Reading a minibinder's interface with a sorghum MPN domain protein

The starting design is a helical minibinder of 74 residues that rests its first and fourth helices against a mostly helical patch of its target, an MPN domain-containing protein from Sorghum bicolor. Every structure and binding outcome here is a computed prediction, with no experimental measurement behind it.

Target sequence: MGADCRYELAQAAYVKLALHALKHPATAVNGLLVGRLVEPSSSPAVVSVIDAVPLSHHPHHLPLLPTLELALTLVEDHFATQGEGLAVVGYYHANPRCDDTDLPPVAKRVGDHIFRYFPRSAVLLVDNKKLEEAVKGKSRDPVAQLYTRDSSKSWRQAGSDGSSQLVLKEPSTNVVLADHVTTKKWEKIVDFDDHLDDISKDWLNPGLLD

Starting binder sequence: SFLSKEDIQEIFSFFSDLFKEDGDEYGILNSPDFQKIIDIVENGSKEEFEEYSEKSTNRYDRILFYYIELLAKR

Folding the sequences together gives this model.
């Protein structure tokens, strides 16, 4: 079921998760992916990822189940008012720039939790090398690696067989990302950690990419 | 009271789990602000709660306010 999905990233979702990683190069970051199942009966099924909601730049604290449940509930409640079928459909993680590219155990645990509510959940691992190349205008490829959960309850890297299960909905999205980096939009992105420290900061980042 | 006794127990459970590995370094569970919020929930009104929550600058008070709001919806 989950392995036969195509995931389409809207420009806003992709740019926000990338800017979040760029803002915090010395730490890991994570966040939620919001979207909907668009063509459930098609083969493959399509999950449209419309937004990303940044959570933490200290993610070793976020795996605490009560805090994650709070964040999930707040995000689900907000997006339920924004459009039919919108829900949390996944999770993204970026390791510190100087670290390896493996999906860490904490990201798998969060993925397992979200999977209970949305069985077609995506887990995205930002590839810091690809992110650097995309910012420099050297690549059109997504900077994130998709992981999906198989029947053995393992998170498996998708697309190793050459198939594109993760696509950017807009072909120019890496150009848009590079433009936002040039204007230093990464300095302005807000996560849930920031909001908890200053309630005036809106972690949904309305208008950030305007 | 706009929360049940069981809901209030869940608040203490939540914060105990939150501090499980690092401990309550700043004494948050015994702080005057935390105790005041719990007193408002137990003995006060939703209006008093909303007034108090608007002035908080402490991140754990904000987590507490959000969690109380979620419990009150159930």
């Amino acid at each position: 079921m989950g392995a036969d999905c195509r995931y389409e990233l809207a420009q806003a979702a992709y740019v926000k998760l990338a800017l979040h990683a760029l803002k915090h190069p010395a730490t890991a970051v994570n966040g939620l992916l919001v979207g909907r199942l668009v063509e459930p009966s098609s083969s493959p099924a399509v999950v449209s990822v419309i937004d990303a909601v940044p959570l933490s730049h200290h993610p070793h604290h976020l795996p605490l189940l009560p805090t994650l449940e709070l964040a999930l509930t707040l995000v689900e409640d907000h997006f339920a008012t924004q459009g039919e079928g919108l829900a949390v459909v996944g999770y993204y993680h970026a390791n510190p720039r100087c670290d390896d590219t493996d999906l860490p155990p904490v990201a798998k645990r969060v993925g397992d939790h979200i999977f209970r509510y949305f069985p077609r959940s995506a887990v995205l691992l930002v590839d810091n090398k690809k992110l650097e190349e995309a910012v420099k205008g050297k690549s059109r490829d997504p900077v994130a690696q998709l992981y999906t959960r198989d029947s053995s309850k393992s998170w498996r890297q998708a697309g190793s067989d050459g198939s594109s299960q993760l696509v950017l909905k807009e072909p120019s999205t890496n150009v848009v990302l590079a433009d936002h980096v040039t204007t230093k939009k990464w300095e302005k992105i807000v996560d849930f950690d920031d909001h908890l420290d200053d309630i005036s900061k809106d972690w949904l980042n309305p208008g950030l990419l305007d | 009271s706009f929360l049940s006794k069981e809901d209030i127990q869940e608040i203490f459970s939540f914060f105990s789990d939150l501090f499980k590995e690092d401990g309550d370094e700043y004494g948050i569970l015994n702080s005057p602000d935390f105790q005041k919020i719990i007193d408002i929930v137990e003995n006060g009104s939703k209006e008093e709660f909303e007034e108090y929550s608007e002035k908080s600058t402490n991140r754990y008070d904000r987590i507490l306010f959000y969690y109380i709001e979620l419990l009150a919806k159930r």

From the binder's first helix, Phe14 lies against target Pro66 and Leu18 against target Leu64. On the fourth helix, Arg59 forms salt bridges with target Asp193 and Asp197, while Arg62 hydrogen bonds to the backbone of target Leu196 and Asp197 and touches Ile199. These arginines and binder Ile63 all lean on target Leu196. Further along, binder Tyr66 nestles against target Leu70, Leu74 and His195, hydrogen bonding to the histidine, and the binder's own Leu70 meets target Leu70 and Thr73.

Each mutant carries one swap in the binder and is compared with the incumbent, the best design so far.

Would ordering F14E give you a better binder than you have now? No, a worse one is predicted. Binder Phe14 covers target Pro66 with its aromatic ring, and with glutamate there the binder cannot be placed reliably. A proline ring offers nothing to offset a negative charge, so the swap probably spoils a nonpolar contact.

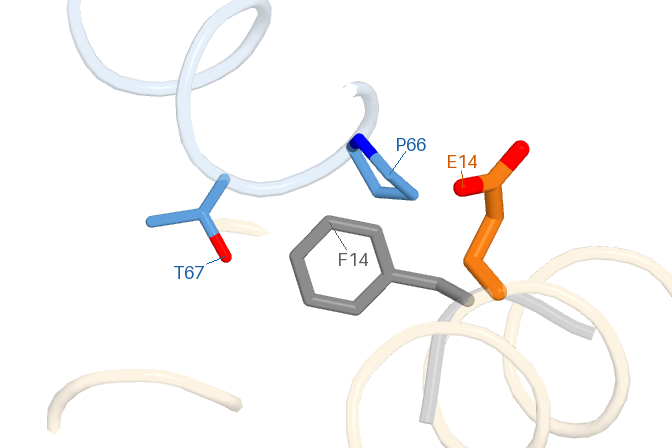
F14E near target Pro66 and Thr67, with the mutant laid onto the earlier pose, the old side chain gray, the new one orange and target residues blue. Throughout, dashed lines are the polar contacts of just the one model drawn; the description keeps to bonds found in a majority of the models.

Is binding impaired by L70I? Not at all; it is predicted to be enhanced. The binder's leucine touches target Leu70 and Thr73, whereas isoleucine keeps only Thr73. A side chain that branches closer to the backbone may sit more comfortably beside the threonine, though the contacts alone do not explain the gain. This mutant becomes the incumbent.

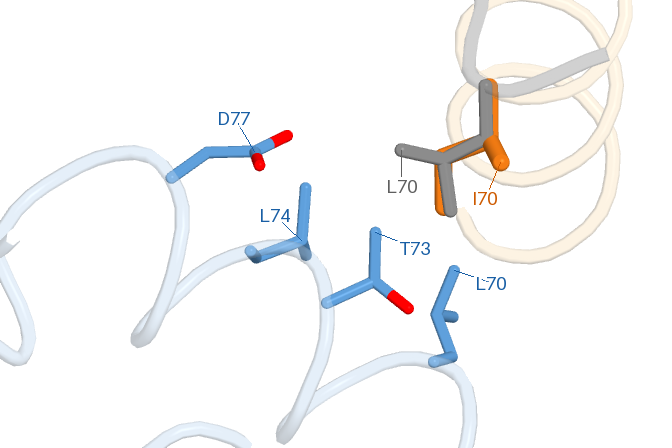
L70I with target Leu70, Thr73, Leu74 and Asp77.

Does the F14P mutant enhance binding to the target? No, modelled binding is reduced. Once more the binder's ring on target Pro66 is gone and no dependable pose emerges. Proline is short and lacks the backbone NH that a helix needs, so it may distort the first helix too. What it shares with glutamate is the lack of a broad nonpolar face.

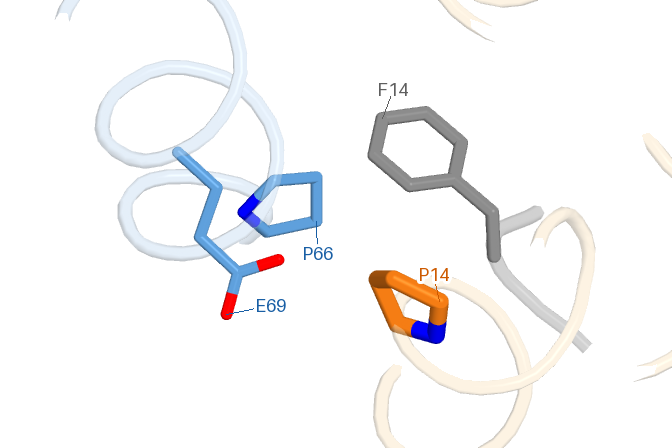
F14P beside target Pro66 and Glu69.

In what direction, if any, would R62H move predicted binding? Upward. In the incumbent, Arg62 hydrogen bonds to the backbone of target Leu196 and Asp197 and rests on Leu196. Histidine keeps the bond to Leu196, lets go of Asp197 and settles against target Ile199. A compact side chain may suit this partly greasy spot better than a long, charged one. The incumbent now carries L70I+R62H.

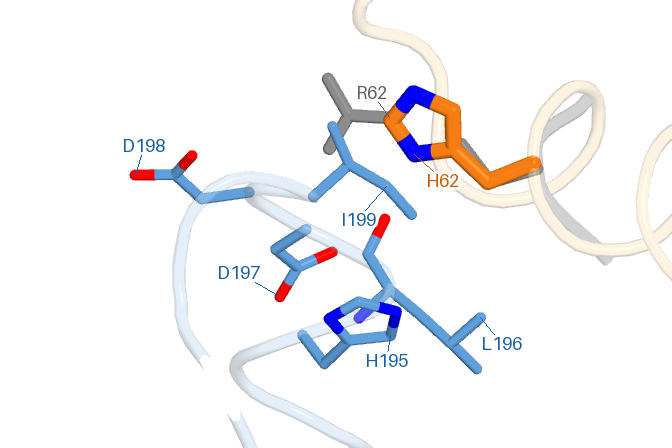
R62H with the target stretch from His195 to Ile199.

Would R59H give you a better binder? No, it is expected to be worse. Histidine still touches target Leu196 and hydrogen bonds to Asp197, but binder Arg59's salt bridges to target Asp193 and Asp197 disappear. Shorter and usually uncharged, histidine seems a poor partner for this acidic patch.

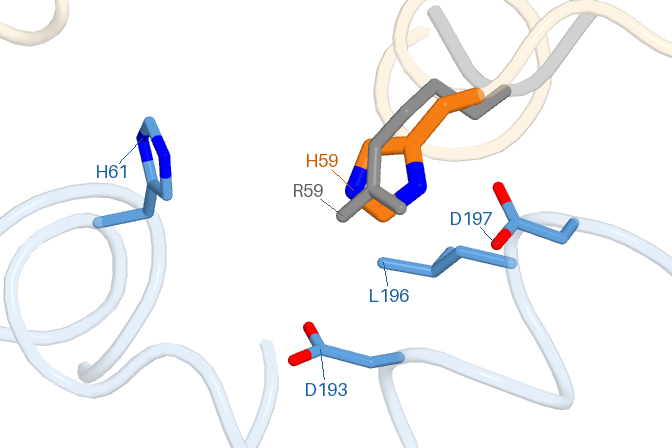
R59H among target His61, Asp193, Leu196 and Asp197.

Is binding impaired by Y67P? Yes, severely, in the prediction. Binder Tyr67 only grazes target Leu70, yet the proline mutant has no trustworthy pose. With so little contact to lose, the likelier cause is a kink in the fourth helix, right beside binder Tyr66 and the rest of the binding face.

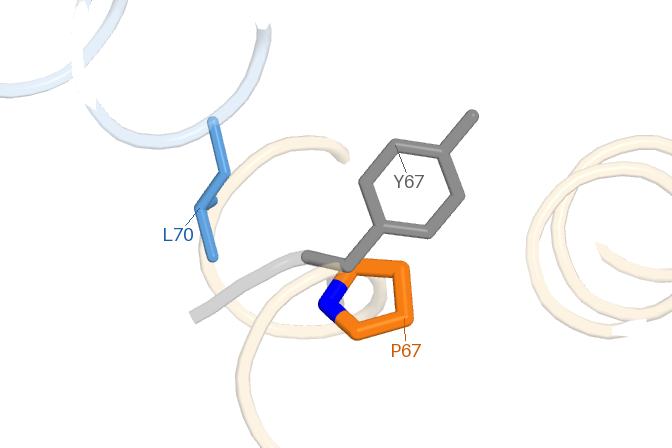
Y67P near target Leu70, with the mutant laid onto the earlier pose.

Does K73R enhance binding? No, computed binding is essentially unaltered. Binder Lys73, near the end of the fourth helix, forms a salt bridge with target Asp77, and arginine does the same. Either positive group appears to serve here, and the incumbent keeps its lysine.

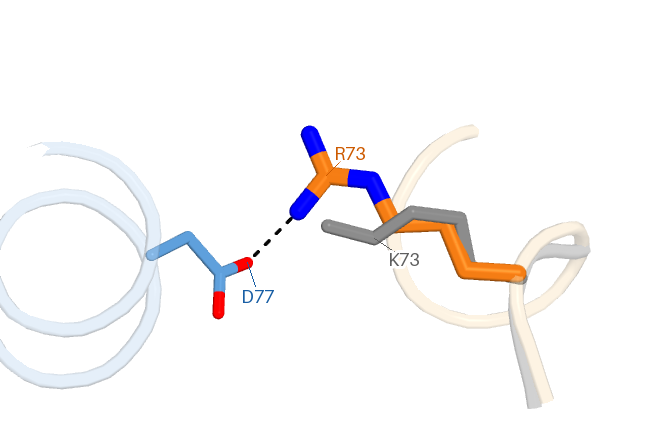
R73 of the K73R swap and the original lysine, beside target Asp77.

Which way, if any, would R59Q move binding? Sharply downward, by prediction. Binder Arg59 pairs with target Asp193 and Asp197 while lying on Leu196; with glutamine, the binder's placement becomes uncertain. Glutamine can donate hydrogen bonds but has no positive charge, which probably contributes, though it is unclear why it fares so much worse than histidine.

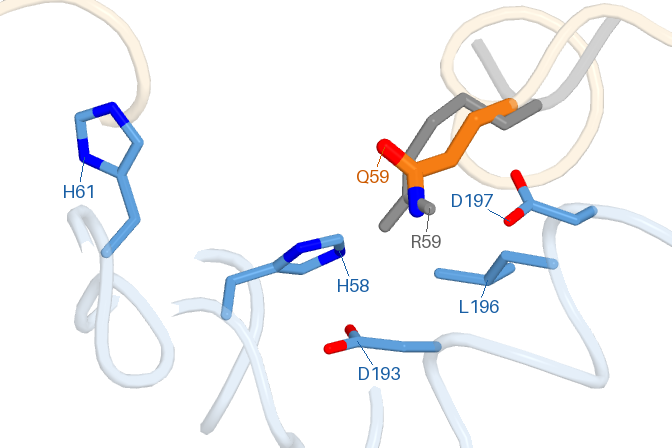
R59Q with target His58, His61, Asp193, Leu196 and Asp197.

Would ordering R59K get you a better binder? No, the model gives a worse one. Lysine preserves the positive charge and the contact with target Leu196, but makes no salt bridge to Asp193 or Asp197. Charge alone therefore seems insufficient. Arginine reaches farther, and its flat guanidinium group can hydrogen bond in several directions at once.

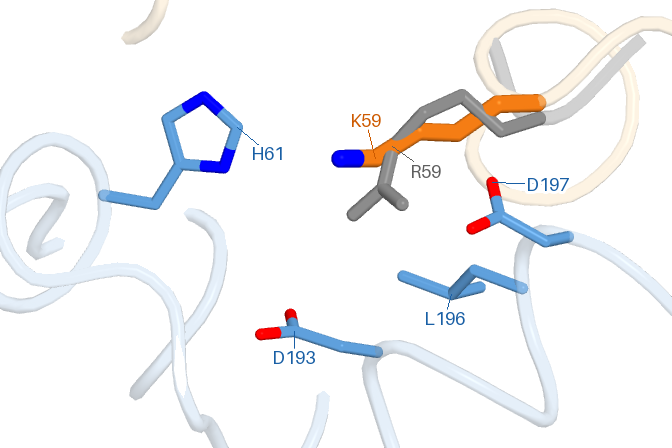
R59K facing target Asp193 and Asp197, with His61 and Leu196.

Is binding impaired by L18M? No, it is predicted to be preserved. In the incumbent, binder Leu18 only brushes target Leu64, Pro66 and Thr67, while methionine sits more firmly on Pro66. Elsewhere, binder Arg59 gains a hydrogen bond to target His61, and binder Ile63 reaches target Leu70. The added contacts bring no clear benefit, so leucine stays.

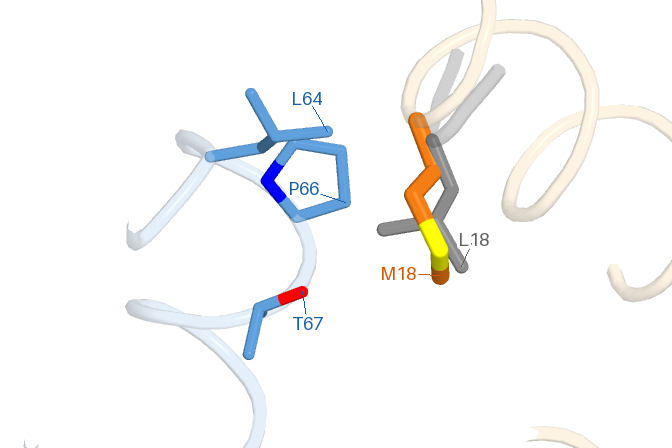
L18M beside target Leu64, Pro66 and Thr67.

Does the H62V mutant enhance binding? No, modelled binding is about the same. Valine gives up histidine's hydrogen bond to the backbone of target Leu196 and instead presses against Leu196 as well as Ile199. Binder Ile63 picks up target Leu70, while binder Tyr66 loses Ile199. The hydrogen bond thus looks dispensable if a compact nonpolar group fills the spot. The incumbent retains histidine.

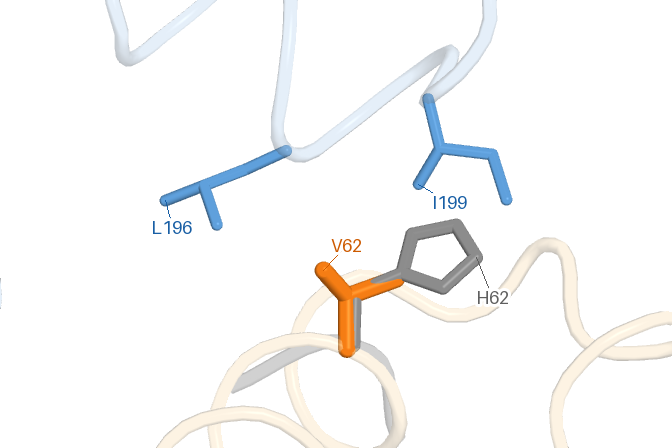
H62V with target Leu196 and Ile199.

In what direction would I70V move predicted binding? In none; it roughly stays put. Valine rests on target Thr73 as isoleucine does, and binder Arg59 adds a hydrogen bond to the backbone of target Asp193. Both side chains branch at the beta carbon, which fits the idea that shape matters more than bulk here. Isoleucine remains.

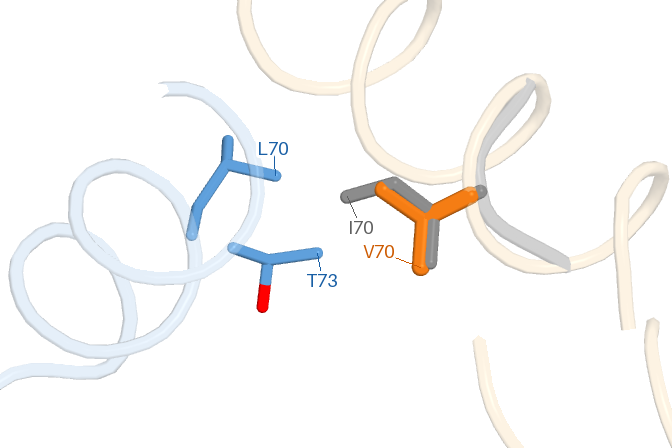
I70V next to target Leu70 and Thr73.

Would Y67K give you a better binder than the incumbent? Yes, a far better one is predicted. Lysine, like the binder tyrosine it replaces, only skims target Leu70. The one new contact is elsewhere, between binder Arg59 and the backbone of target Asp193, but that hydrogen bond also appears with I70V, to no benefit. The contacts therefore do not account for the gain. Lysine is at home in helices, unlike proline, and its charge might complement the target's acidic residues from a distance, but these are guesses. The incumbent becomes L70I+R62H+Y67K.

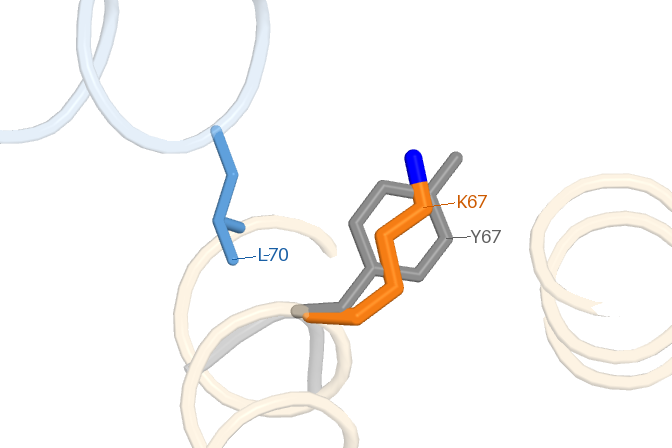
Y67K beside target Leu70.

Is binding impaired by V41A? No, it is expected to hold. This position lies on the binder's second helix, where neither valine nor alanine has lasting contact with the target. The fold apparently tolerates the smaller side chain, and the swap is not kept.

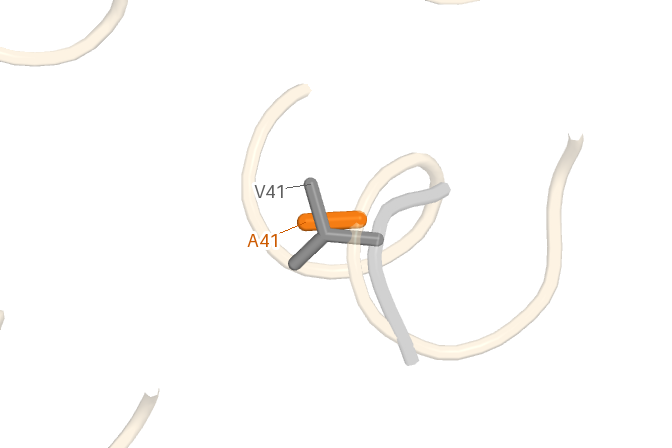
V41A, with no target residue near enough to draw.

Does I37L enhance binding? No, it reduces computed binding. Neither isoleucine nor leucine at this second-helix position steadily touches the target, yet binder Arg59 loses its hydrogen bond to the backbone of target Asp193. Altered packing within the binder may nudge the fourth helix, although the contacts cannot establish that.

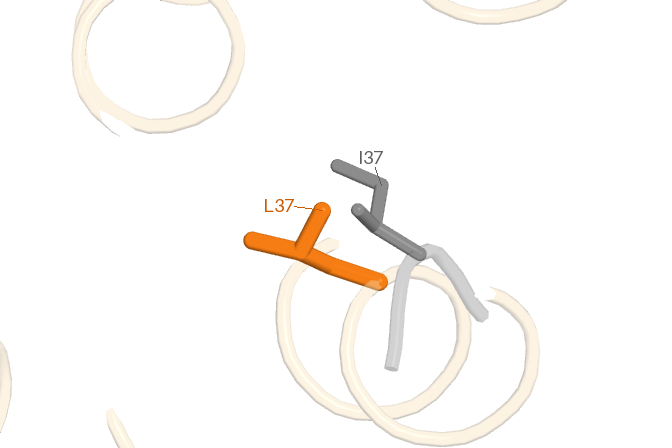
I37L, with the old binder laid onto the new pose and no target residue near enough to draw.

Where, if anywhere, would S1G move binding? Nowhere much, according to the prediction. The binder's first residue sits in a loop and makes no sustained contact with the target as serine or glycine. Extra flexibility at a chain end probably matters little, and serine stays.

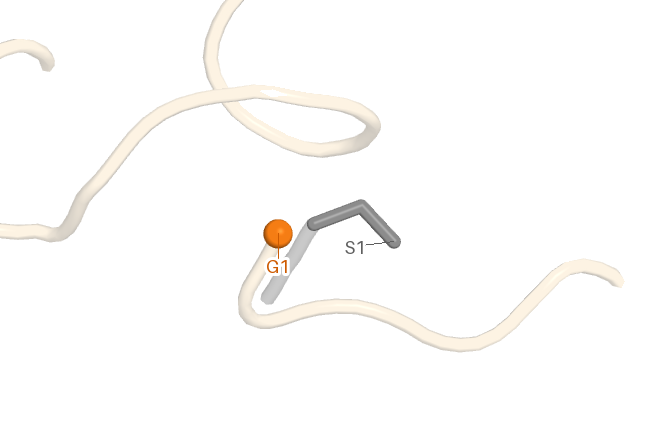
S1G, with no target residue in range.

Would ordering R59M give you a better binder? No, a worse one is expected. Methionine lies against target His61 and Leu196, but forfeits binder Arg59's salt bridges to target Asp193 and Asp197 and its hydrogen bond to the Asp193 backbone. It mimics arginine's greasy stem without the charged tip, and packing alone seems unable to compensate.

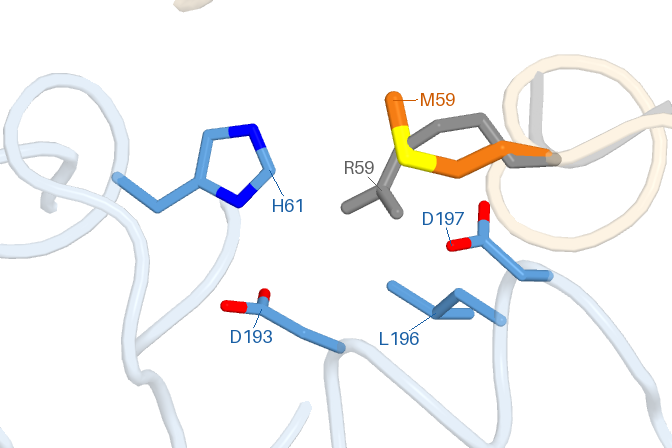
R59M among target His61, Asp193, Leu196 and Asp197.

The best design overall is L70I+R62H+Y67K, which has a confidently modelled interface and is predicted to bind far better than the start.

Final binder sequence: SFLSKEDIQEIFSFFSDLFKEDGDEYGILNSPDFQKIIDIVENGSKEEFEEYSEKSTNRYDHILFYKIEILAKR

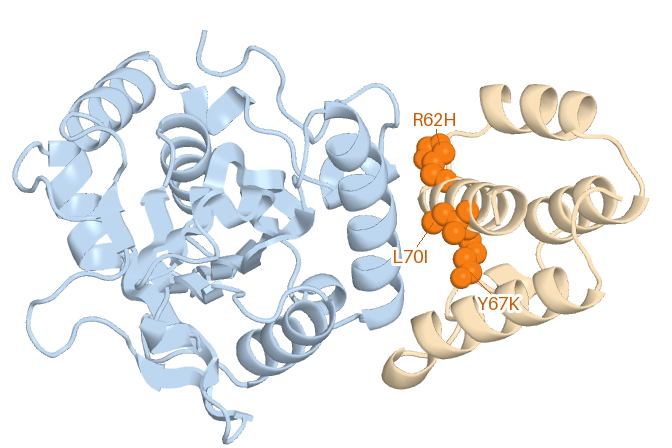
The final complex, with the target pale blue, the binder pale orange and the side chains changed from the start as orange spheres.

Against this target, the predictions favor arginine at binder position 59, bridging target Asp193 and Asp197 over Leu196; histidine, lysine, methionine and especially glutamine fall short. They favor keeping binder Phe14 on target Pro66, with leucine or methionine nearby at 18. Binder position 62 does best with a compact side chain, histidine or valine, against target Leu196 and Ile199, and binder position 70 with isoleucine or valine on target Thr73. Binder Ile63 and Tyr66 also carry the modelled interface, the first on target Leu196 and the second among target Leu70, Leu74, His195, Leu196 and Ile199, though neither is tested by a swap.

At the rim, the predictions strongly prefer lysine to tyrosine at binder position 67, for reasons the contacts leave open, and accept lysine or arginine at 73 opposite target Asp77. They argue against proline in the contacting helices, glutamate at binder position 14 and leucine in place of binder Ile37, even though that residue lies off the interface.